# Ranking nanobody mutants against a bacterial UPF0033 protein

The target is a bacterial UPF0033 domain-containing protein.

Target sequence: MSTQSLQAPALTLDLKGLLCPMPIVKIAQAIKKVNVGDMVEATATDPGVLADIPAWARTSGNEVVTLERQDKLIRFVVRRLK

Starting nanobody sequence: DVQLVESGGGLVQAGGSLRLSCAASGFTTPILSSYWGRQAPGKGREWVSGIDTEDGIAAYASSVKGRFTISRDNAKNTLYLQMNNLKPEDTALYYCAKLLDYDTGETYWGQGTQVTVSS

The predicted pose of the binder on its target:
């Protein structure tokens, strides 16, 4: 296991092919299964996550660590803060 | 009770513009996010653009970025989509949607307004 980062994700999700609102639902469910301070990494293809993930983080009190798009693939990492 | 009503669709020549409206009424719980989607015959549903209800940050599908602008009028409870430089590929039924609950995915959908772009 690589340790080049200070913290590896506690959970990695494959959300490719899921359409809005399903990717955000899966993230909201997954964040409850990790400890406060842990990260959840995911990949998705529905561009709705570009809007929903930041909005969810603000309203739920969690953090968007990364959110990037390369072609049709969107990779993001969120951190549970509460 | 809860209603989402789209309007502003129609027939337009390529290169033209249309402005869609989505009037919302009857909602008793806060809306978490609002967005426009579209569906062309024989194709899957495509997310087009969304806007956060709190800070107004907008996002766009790559196919429409730079040509479409989402906006809102909170006083009128209305969501807009300004569509410029329309292409035949933009031909679709355009609908608005409002997400109410991140845990359940509860979403209300409008019935849609047809946009047809002639070449």
């Amino acid at each position: 296991m690589s340790t080049q980062s200070l913290q590896a994700p506690a959970l990695t999700l494959d959300l490719k092919g899921l359409l809005c609102p399903m990717p955000i639902v899966k993230i909201a469910q997954a964040i409850k299964k990790v400890n406060v301070g842990d990260m959840v990494e995911a990949t998705a293809t529905d561009p709705g996550v570009l809007a929903d993930i930041p909005a969810w983080a603000r309203t739920s009190g969690n953090e968007v660590v990364t959110l990037e798009r390369q072609d049709k693939l969107i990779r993001f990492v969120v951190r549970r803060l509460k | 009770d809860v209603q989402l009503v789209e309007s502003g669709g129609g027939l337009v020549q390529a290169g033209g513009s249309l402005r869609l409206s989505c009037a919302a009424s009857g909602f008793t719980t806060p809306i978490l996010s609002s967005y426009w989607g579209r569906q062309a015959p024989g194709k899957g549903r495509e997310w087009v653009s969304g806007i956060d209800t709190e800070d107004g940050i907008a996002a766009y599908a790559s196919s429409v970025k730079g040509r479409f602008t989402i906006s809102r009028d909170n006083a009128k409870n209305t969501l807009y989509l300004q569509m410029n430089n329309l292409k035949p590929e933009d031909t679709a039924l355009y609908y608005c949607a409002k997400l109410l609950d991140y845990d359940t995915g509860e979403t209300y959908w409008g019935q849609g307004t047809q946009v047809t772009v002639s070449s």

All structures and binding outcomes here are computational predictions, and none has been measured.

## 1. p.Asp103Pro

Binder Asp103, in CDR3, forms a salt bridge with target Lys32. How does proline fare in its place?

Prediction: The mutant ranks far lower than the starting design, which remains the current lead. No reliable binding pose emerges. Proline removes the charge and restricts the backbone, and either could be responsible.

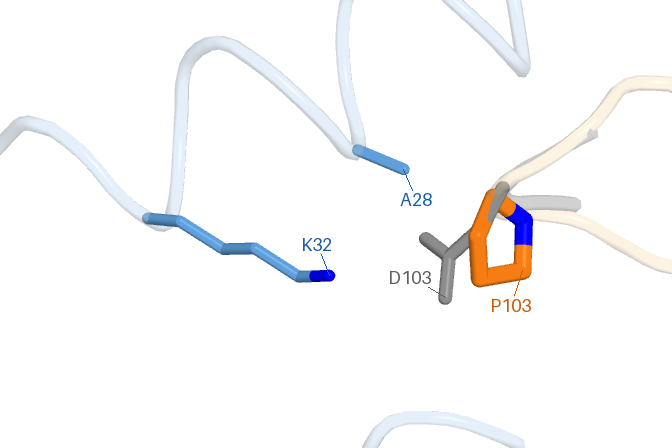
The p.Asp103Pro site, with the old side chain in gray, the new one in orange, and target Ala28 and Lys32 in blue. Throughout, dashed lines are the polar contacts of just the one model drawn; the description keeps to bonds found in a majority of the models.

## 2. p.Asp103Asn

Asparagine has nearly the shape of aspartate but no charge. What happens when it replaces binder Asp103 opposite target Lys32?

Prediction: This mutant also ranks far lower and is set aside. It cannot be placed on the target with confidence, suggesting that the starting design depends on the charge here.

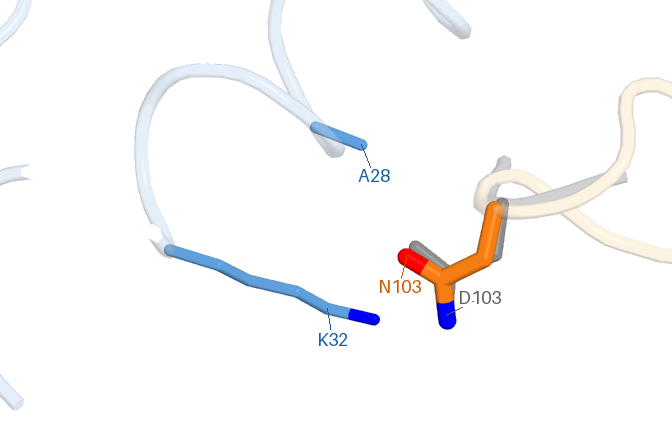
The p.Asp103Asn site with target Ala28 and Lys32.

## 3. p.Tyr102Trp

Binder Tyr102, in CDR3, rests against Ile24 and Trp56 on the target's helices. What does the larger ring system of tryptophan do here?

Prediction: The mutant ranks far higher and becomes the current lead. Trp102 keeps both contacts, reaches target Asp52 and Ala55, and hydrogen-bonds to target Thr59. The indole probably fills this partly hydrophobic surface more completely. Elsewhere, binder Glu54 settles against target Arg58 and forms a salt bridge, while binder Asp55 loses its own bridge to that residue.

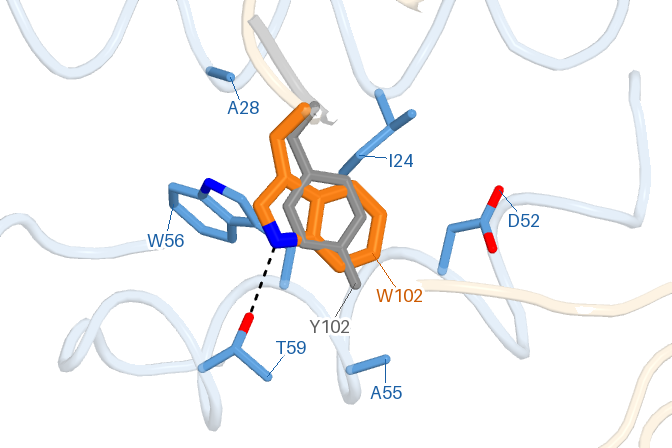
The p.Tyr102Trp site with target Ile24, Asp52, Ala55, Trp56 and Thr59.

## 4. p.Gly105Phe

Binder Gly105, in CDR3, only grazes target Pro21 and Val25. How does a phenylalanine here compare?

Prediction: It ranks far lower, so glycine stays. The mutant has no dependable pose. There may be too little room for a ring, or the loop may need glycine's backbone freedom.

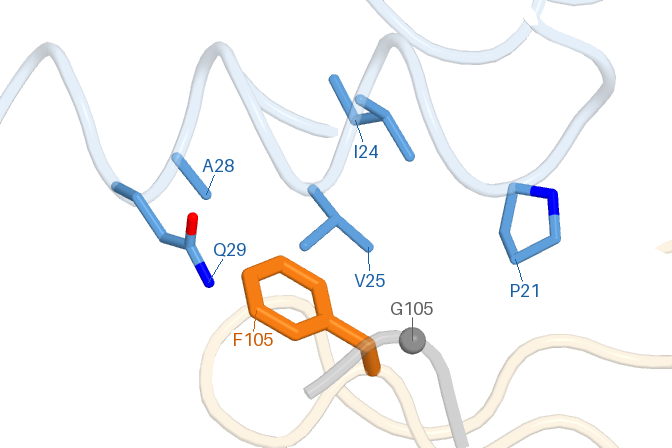
The p.Gly105Phe mutant laid onto the earlier design's pose, with target Pro21, Ile24, Val25, Ala28 and Gln29.

## 5. p.Leu100Val

Binder Leu100 lies in CDR3 but makes no consistent contact with the target. Does shortening it to valine matter?

Prediction: The ranking is essentially unchanged, and the current lead keeps leucine. Valine makes no lasting contact either, which probably explains the tolerance.

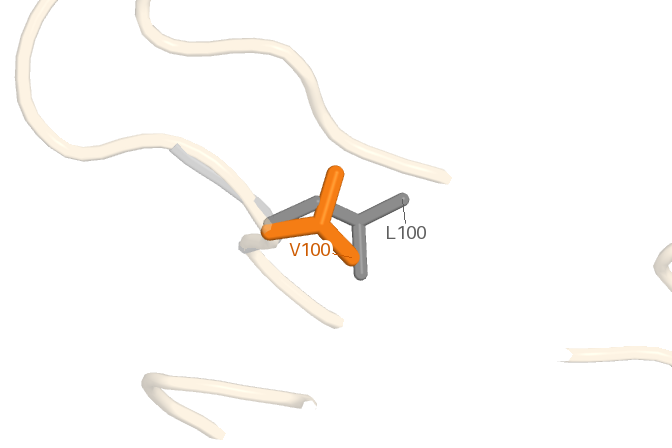
The p.Leu100Val site, with no target residue close enough to be drawn.

## 6. p.Asp52Trp and p.Trp102Tyr

Binder Asp52, in CDR2, forms a salt bridge with target Arg58. Binder Trp102 contacts target Ile24, Asp52, Ala55, Trp56 and Thr59. What follows from placing tryptophan at 52 and returning tyrosine to 102?

Prediction: The pair ranks far lower and is dropped. Trp52 lies against target Asp52 and Ala55, hydrogen-bonding to the former, while Tyr102 touches target Ile24, Ala28 and Trp56.

The pose shifts. Binder Tyr35 gains contacts with target Pro21 and Asp52, but hydrogen bonds from binder Ser33 to target Asp52 and from binder Arg45 to the target Cys20 backbone disappear. Losing the indole probably contributes, given mutant 3, though the two mutations are not separated here.

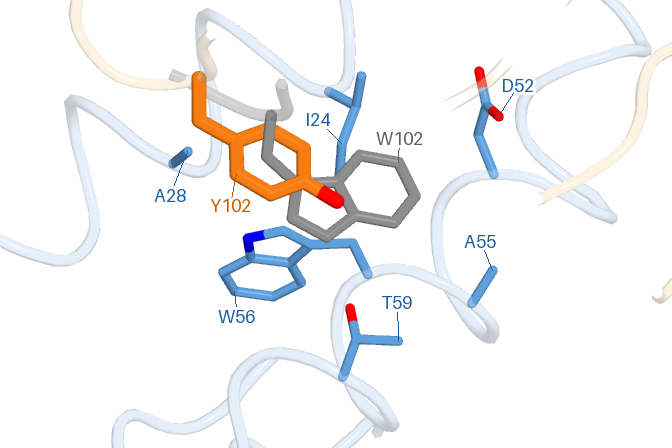
The p.Trp102Tyr site with target Ile24, Ala28, Asp52, Ala55, Trp56 and Thr59.

## 7. p.Ala59Val

Binder Ala59, in CDR2, sits against target Leu50 and Ala51. What is the effect of a branched valine?

Prediction: Valine ranks higher and joins the current lead. It touches the same residues, so its extra methyl groups presumably fit more snugly against this nonpolar patch of helix.

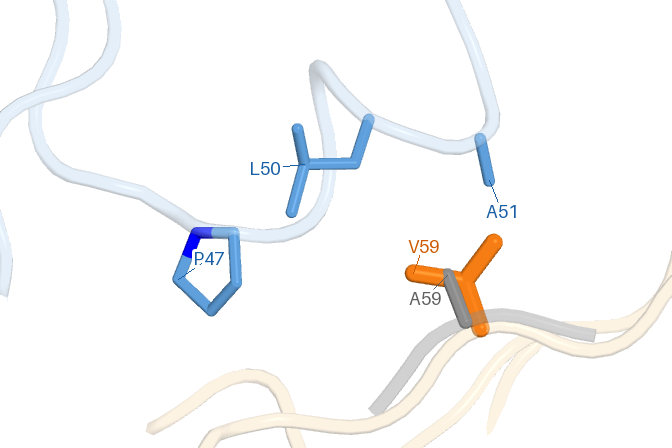
The p.Ala59Val site with target Pro47, Leu50 and Ala51.

## 8. p.Tyr35Glu

Binder Tyr35, in CDR1, leans on Cys20 in a target loop. How does glutamate compare?

Prediction: The mutant falls far lower in the ranking, and tyrosine is retained. No convincing pose is found. Glutamate removes the aromatic surface and may put a negative charge unfavorably close to target Asp52.

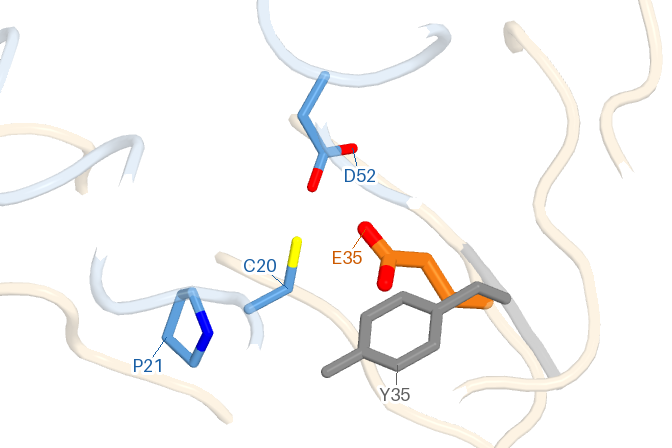
The p.Tyr35Glu site with target Cys20, Pro21 and Asp52.

## 9. p.Asp52Leu and p.Asp55Glu

In the current lead's model, binder Asp52 and Asp55, both in CDR2, each form a salt bridge with target Arg58. What if they become leucine and glutamate, respectively?

Prediction: The mutant ranks about level with the current lead and is not carried forward. Leu52 meets target Ala51 and Pro54, while Glu55 finds no stable partner. New hydrophobic packing may offset the lost salt bridges, although the individual effects are unknown.

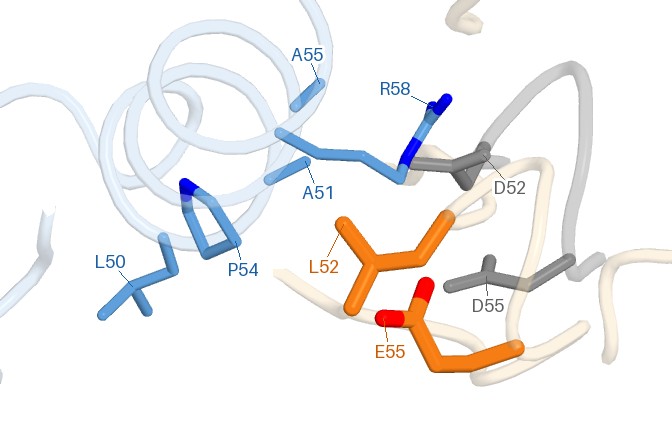
The p.Asp52Leu and p.Asp55Glu sites with target Leu50, Ala51, Pro54, Ala55 and Arg58.

## 10. p.Asp55Thr and p.Leu100Val

Binder Asp55 pairs with target Arg58, whereas binder Leu100 has no regular target partner. How do threonine at 55 and valine at 100 fare together?

Prediction: Together they rank higher, and both enter the current lead. Thr55 only brushes Arg58, and Val100 still has no regular partner. Near target Arg69, a backbone hydrogen bond from binder Tyr60 is lost, as is a potentially repulsive approach by binder Lys65.

The neutral result of mutant 5 points toward Thr55, but that mutation is not tested alone. The contacts do not clearly explain the gain.

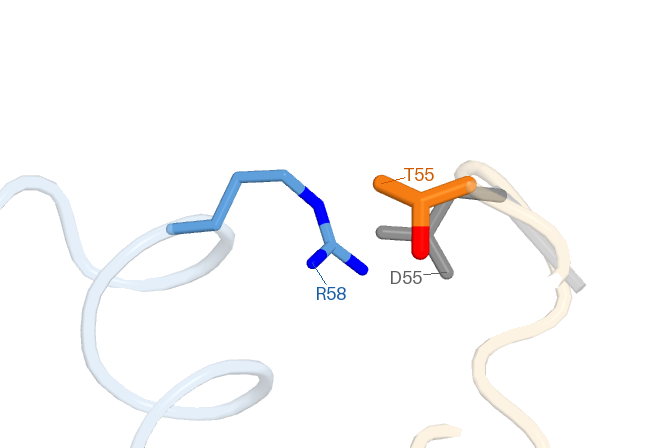
The p.Asp55Thr site with target Arg58.

## 11. p.Leu99Phe

Binder Leu99, in CDR3, rests on Pro21 in a target loop. What does an aromatic replacement do?

Prediction: Phenylalanine ranks far lower, leaving leucine in place. Phe99 touches target Cys20, Pro21, Ile24 and Asp52, and binder Trp47 gains contact with target Asp46. Touching more residues need not mean fitting better: the rigid ring may crowd the site or shield target Asp52 from water.

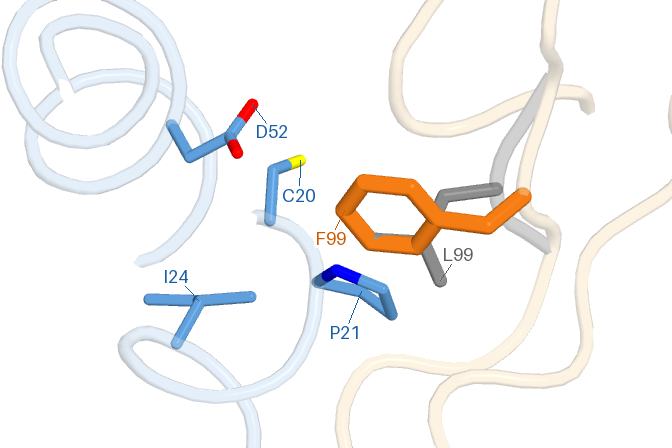
The p.Leu99Phe site with target Cys20, Pro21, Ile24 and Asp52.

## 12. p.Trp102Lys

Binder Trp102 covers target Ile24, Asp52, Ala55 and Trp56 and hydrogen-bonds to Thr59. How does lysine fare beside these nonpolar and acidic groups?

Prediction: It ranks far lower, and the current lead stands. The modelling yields no trustworthy pose. Any attraction to target Asp52 apparently cannot replace the broad, flat surface of the indole.

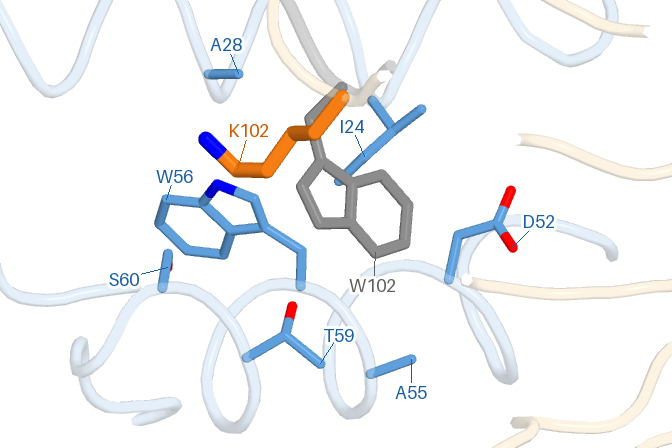
The p.Trp102Lys mutant laid onto the earlier design's pose, with target Ile24, Asp52, Ala55, Trp56 and Thr59.

## 13. p.Gly105Trp

Binder Gly105 makes only glancing contact with target Pro21 and Val25. What happens with tryptophan there?

Prediction: The mutant ranks far lower and is discarded. As with phenylalanine, its placement on the target is uncertain. Both results fit a need for either a small residue or a flexible backbone.

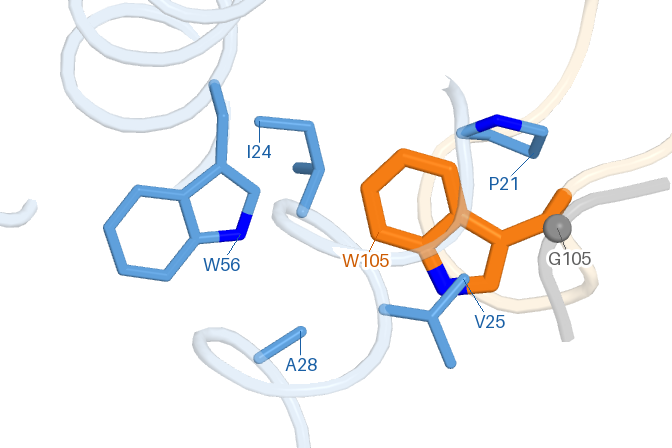
The p.Gly105Trp site with target Pro21, Ile24, Val25, Ala28 and Trp56.

## 14. p.Asp52Asn and p.Trp102Tyr

Binder Asp52 pairs with target Arg58, and binder Trp102 spans the patch around target Ile24, Trp56 and Thr59. How do the related residues asparagine and tyrosine compare?

Prediction: This combination ranks far lower, so neither mutation is kept. Asn52 hydrogen-bonds to target Asp52 in place of the salt bridge, and Tyr102 reaches only target Ile24 and Trp56. Packing is also lost between binder Trp47 and target Cys20, and between binder Glu54 and target Arg58. The smaller ring is a likely contributor, but Asn52 may share the cost.

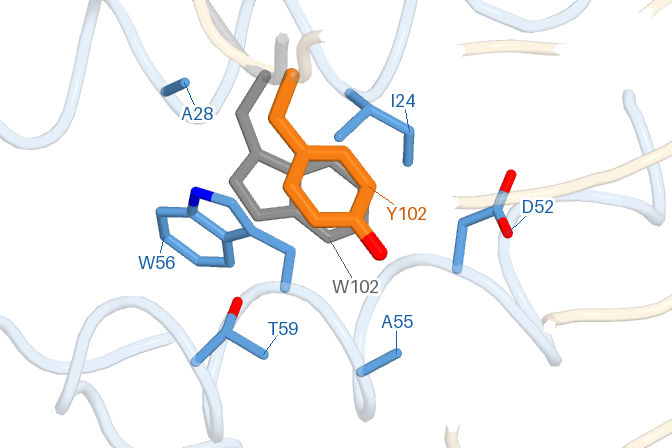
The p.Trp102Tyr site with target Ile24, Asp52, Ala55, Trp56 and Thr59.

## 15. p.Asp52Ser

Here binder Asp52, a salt-bridge partner of target Arg58, changes alone. What does a small, neutral serine do?

Prediction: Serine ranks far lower, and aspartate stays. Ser52 hydrogen-bonds to the backbone of target Ala51, while binder Tyr35 and Trp47 gain contacts with target Asp52 and Asp46, respectively. Serine plausibly gives up the salt bridge without supplying the hydrophobic packing that leucine offers in mutant 9.

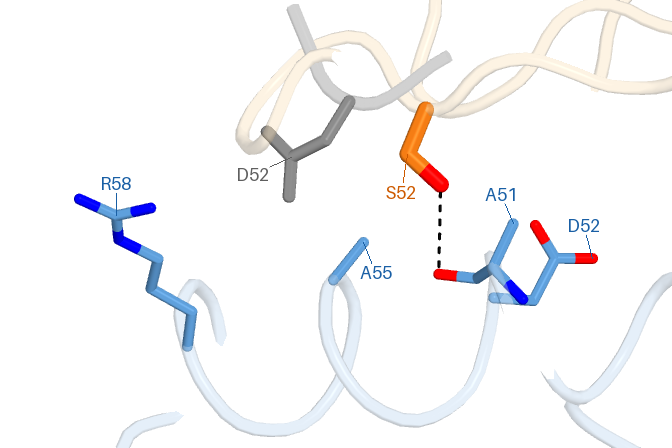
The p.Asp52Ser site with target Ala51, Asp52, Ala55 and Arg58.

## 16. p.Ser33Tyr

Binder Ser33, in CDR1, hydrogen-bonds to target Asp52. What if its hydroxyl is carried on a tyrosine ring instead?

Prediction: The mutant ranks lower and is not adopted. Tyr33 presses against target Ala51 and Asp52 without the hydrogen bond, and binder Asp52 gains contact with target Ala55. The short serine probably positions its hydroxyl better for the target's carboxylate.

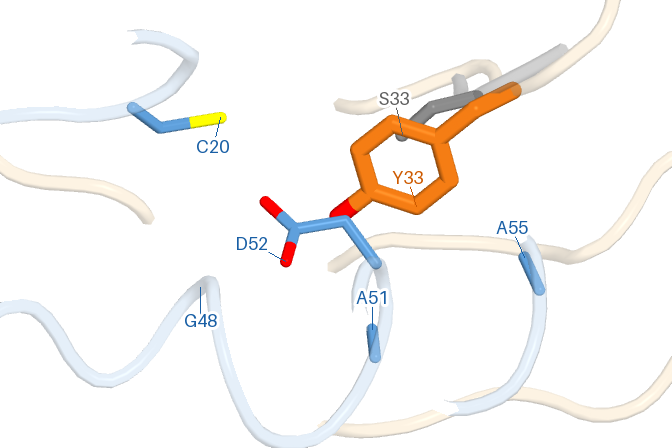
The p.Ser33Tyr site with target Cys20, Gly48, Ala51, Asp52 and Ala55.

## 17. p.Asp103Asn

In the current lead, binder Asp103 has a salt bridge with target Lys32 and a backbone hydrogen bond to target Gln29. How does asparagine fare in this setting?

Prediction: It ranks about the same, and the current lead keeps aspartate. Asn103 preserves the bond to Gln29 and hydrogen-bonds to Lys32, while binder Tyr60 regains its backbone hydrogen bond to target Arg69. The contrast with mutant 2 suggests that the intervening mutations make the interface less dependent on this charge.

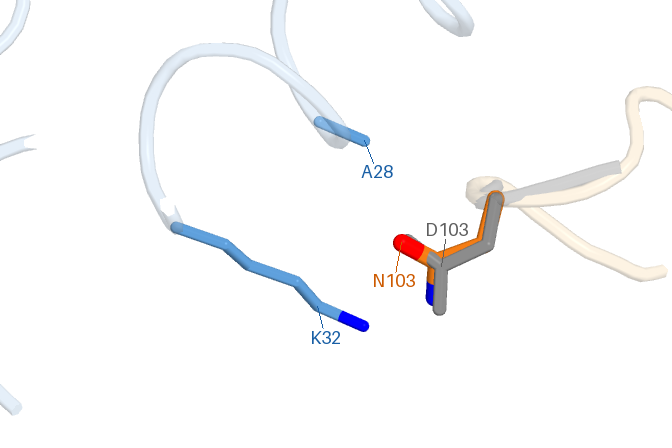
The p.Asp103Asn site with target Ala28 and Lys32.

## The highest-ranked design

Mutant 10 is the best overall, carrying p.Asp55Thr, p.Ala59Val, p.Leu100Val and p.Tyr102Trp. It ranks far higher than the starting design, and its interface is predicted with confidence.

Final sequence: DVQLVESGGGLVQAGGSLRLSCAASGFTTPILSSYWGRQAPGKGREWVSGIDTETGIAVYASSVKGRFTISRDNAKNTLYLQMNNLKPEDTALYYCAKLVDWDTGETYWGQGTQVTVSS

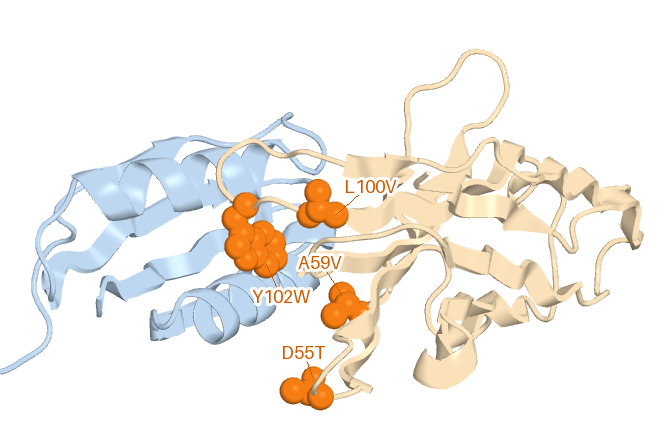
The whole final complex, with the target in pale blue, the binder in pale orange and the side chains that differ from the start as orange spheres.

## What this target wants from a binder

The predictions most clearly favor tryptophan at binder position 102, lying against target Ile24, Asp52, Ala55 and Trp56 and hydrogen-bonding to Thr59. They also favor moderately sized aliphatic residues: binder Val59 against target Leu50 and Ala51, and binder Leu99 against target Pro21. The binder's framework adds Arg45 on target Leu19 and Trp47 on target Cys20, Pro47, Gly48 and Ala51, though neither position is varied.

Among polar contacts, the favored design pairs a small hydroxyl, binder Ser33, with target Asp52. Acidic binder Asp52 and Glu54 face target Arg58, and binder Asp103 faces target Lys32. Some of these charges are negotiable: leucine at 52 is tolerated alongside Glu55, and asparagine at 103 is tolerated in the final design but not the starting one.

On the binder, the predictions argue against aromatic bulk at 33, 99 and 105, glutamate in place of Tyr35, serine at 52, lysine or a return to tyrosine at 102, and proline at 103.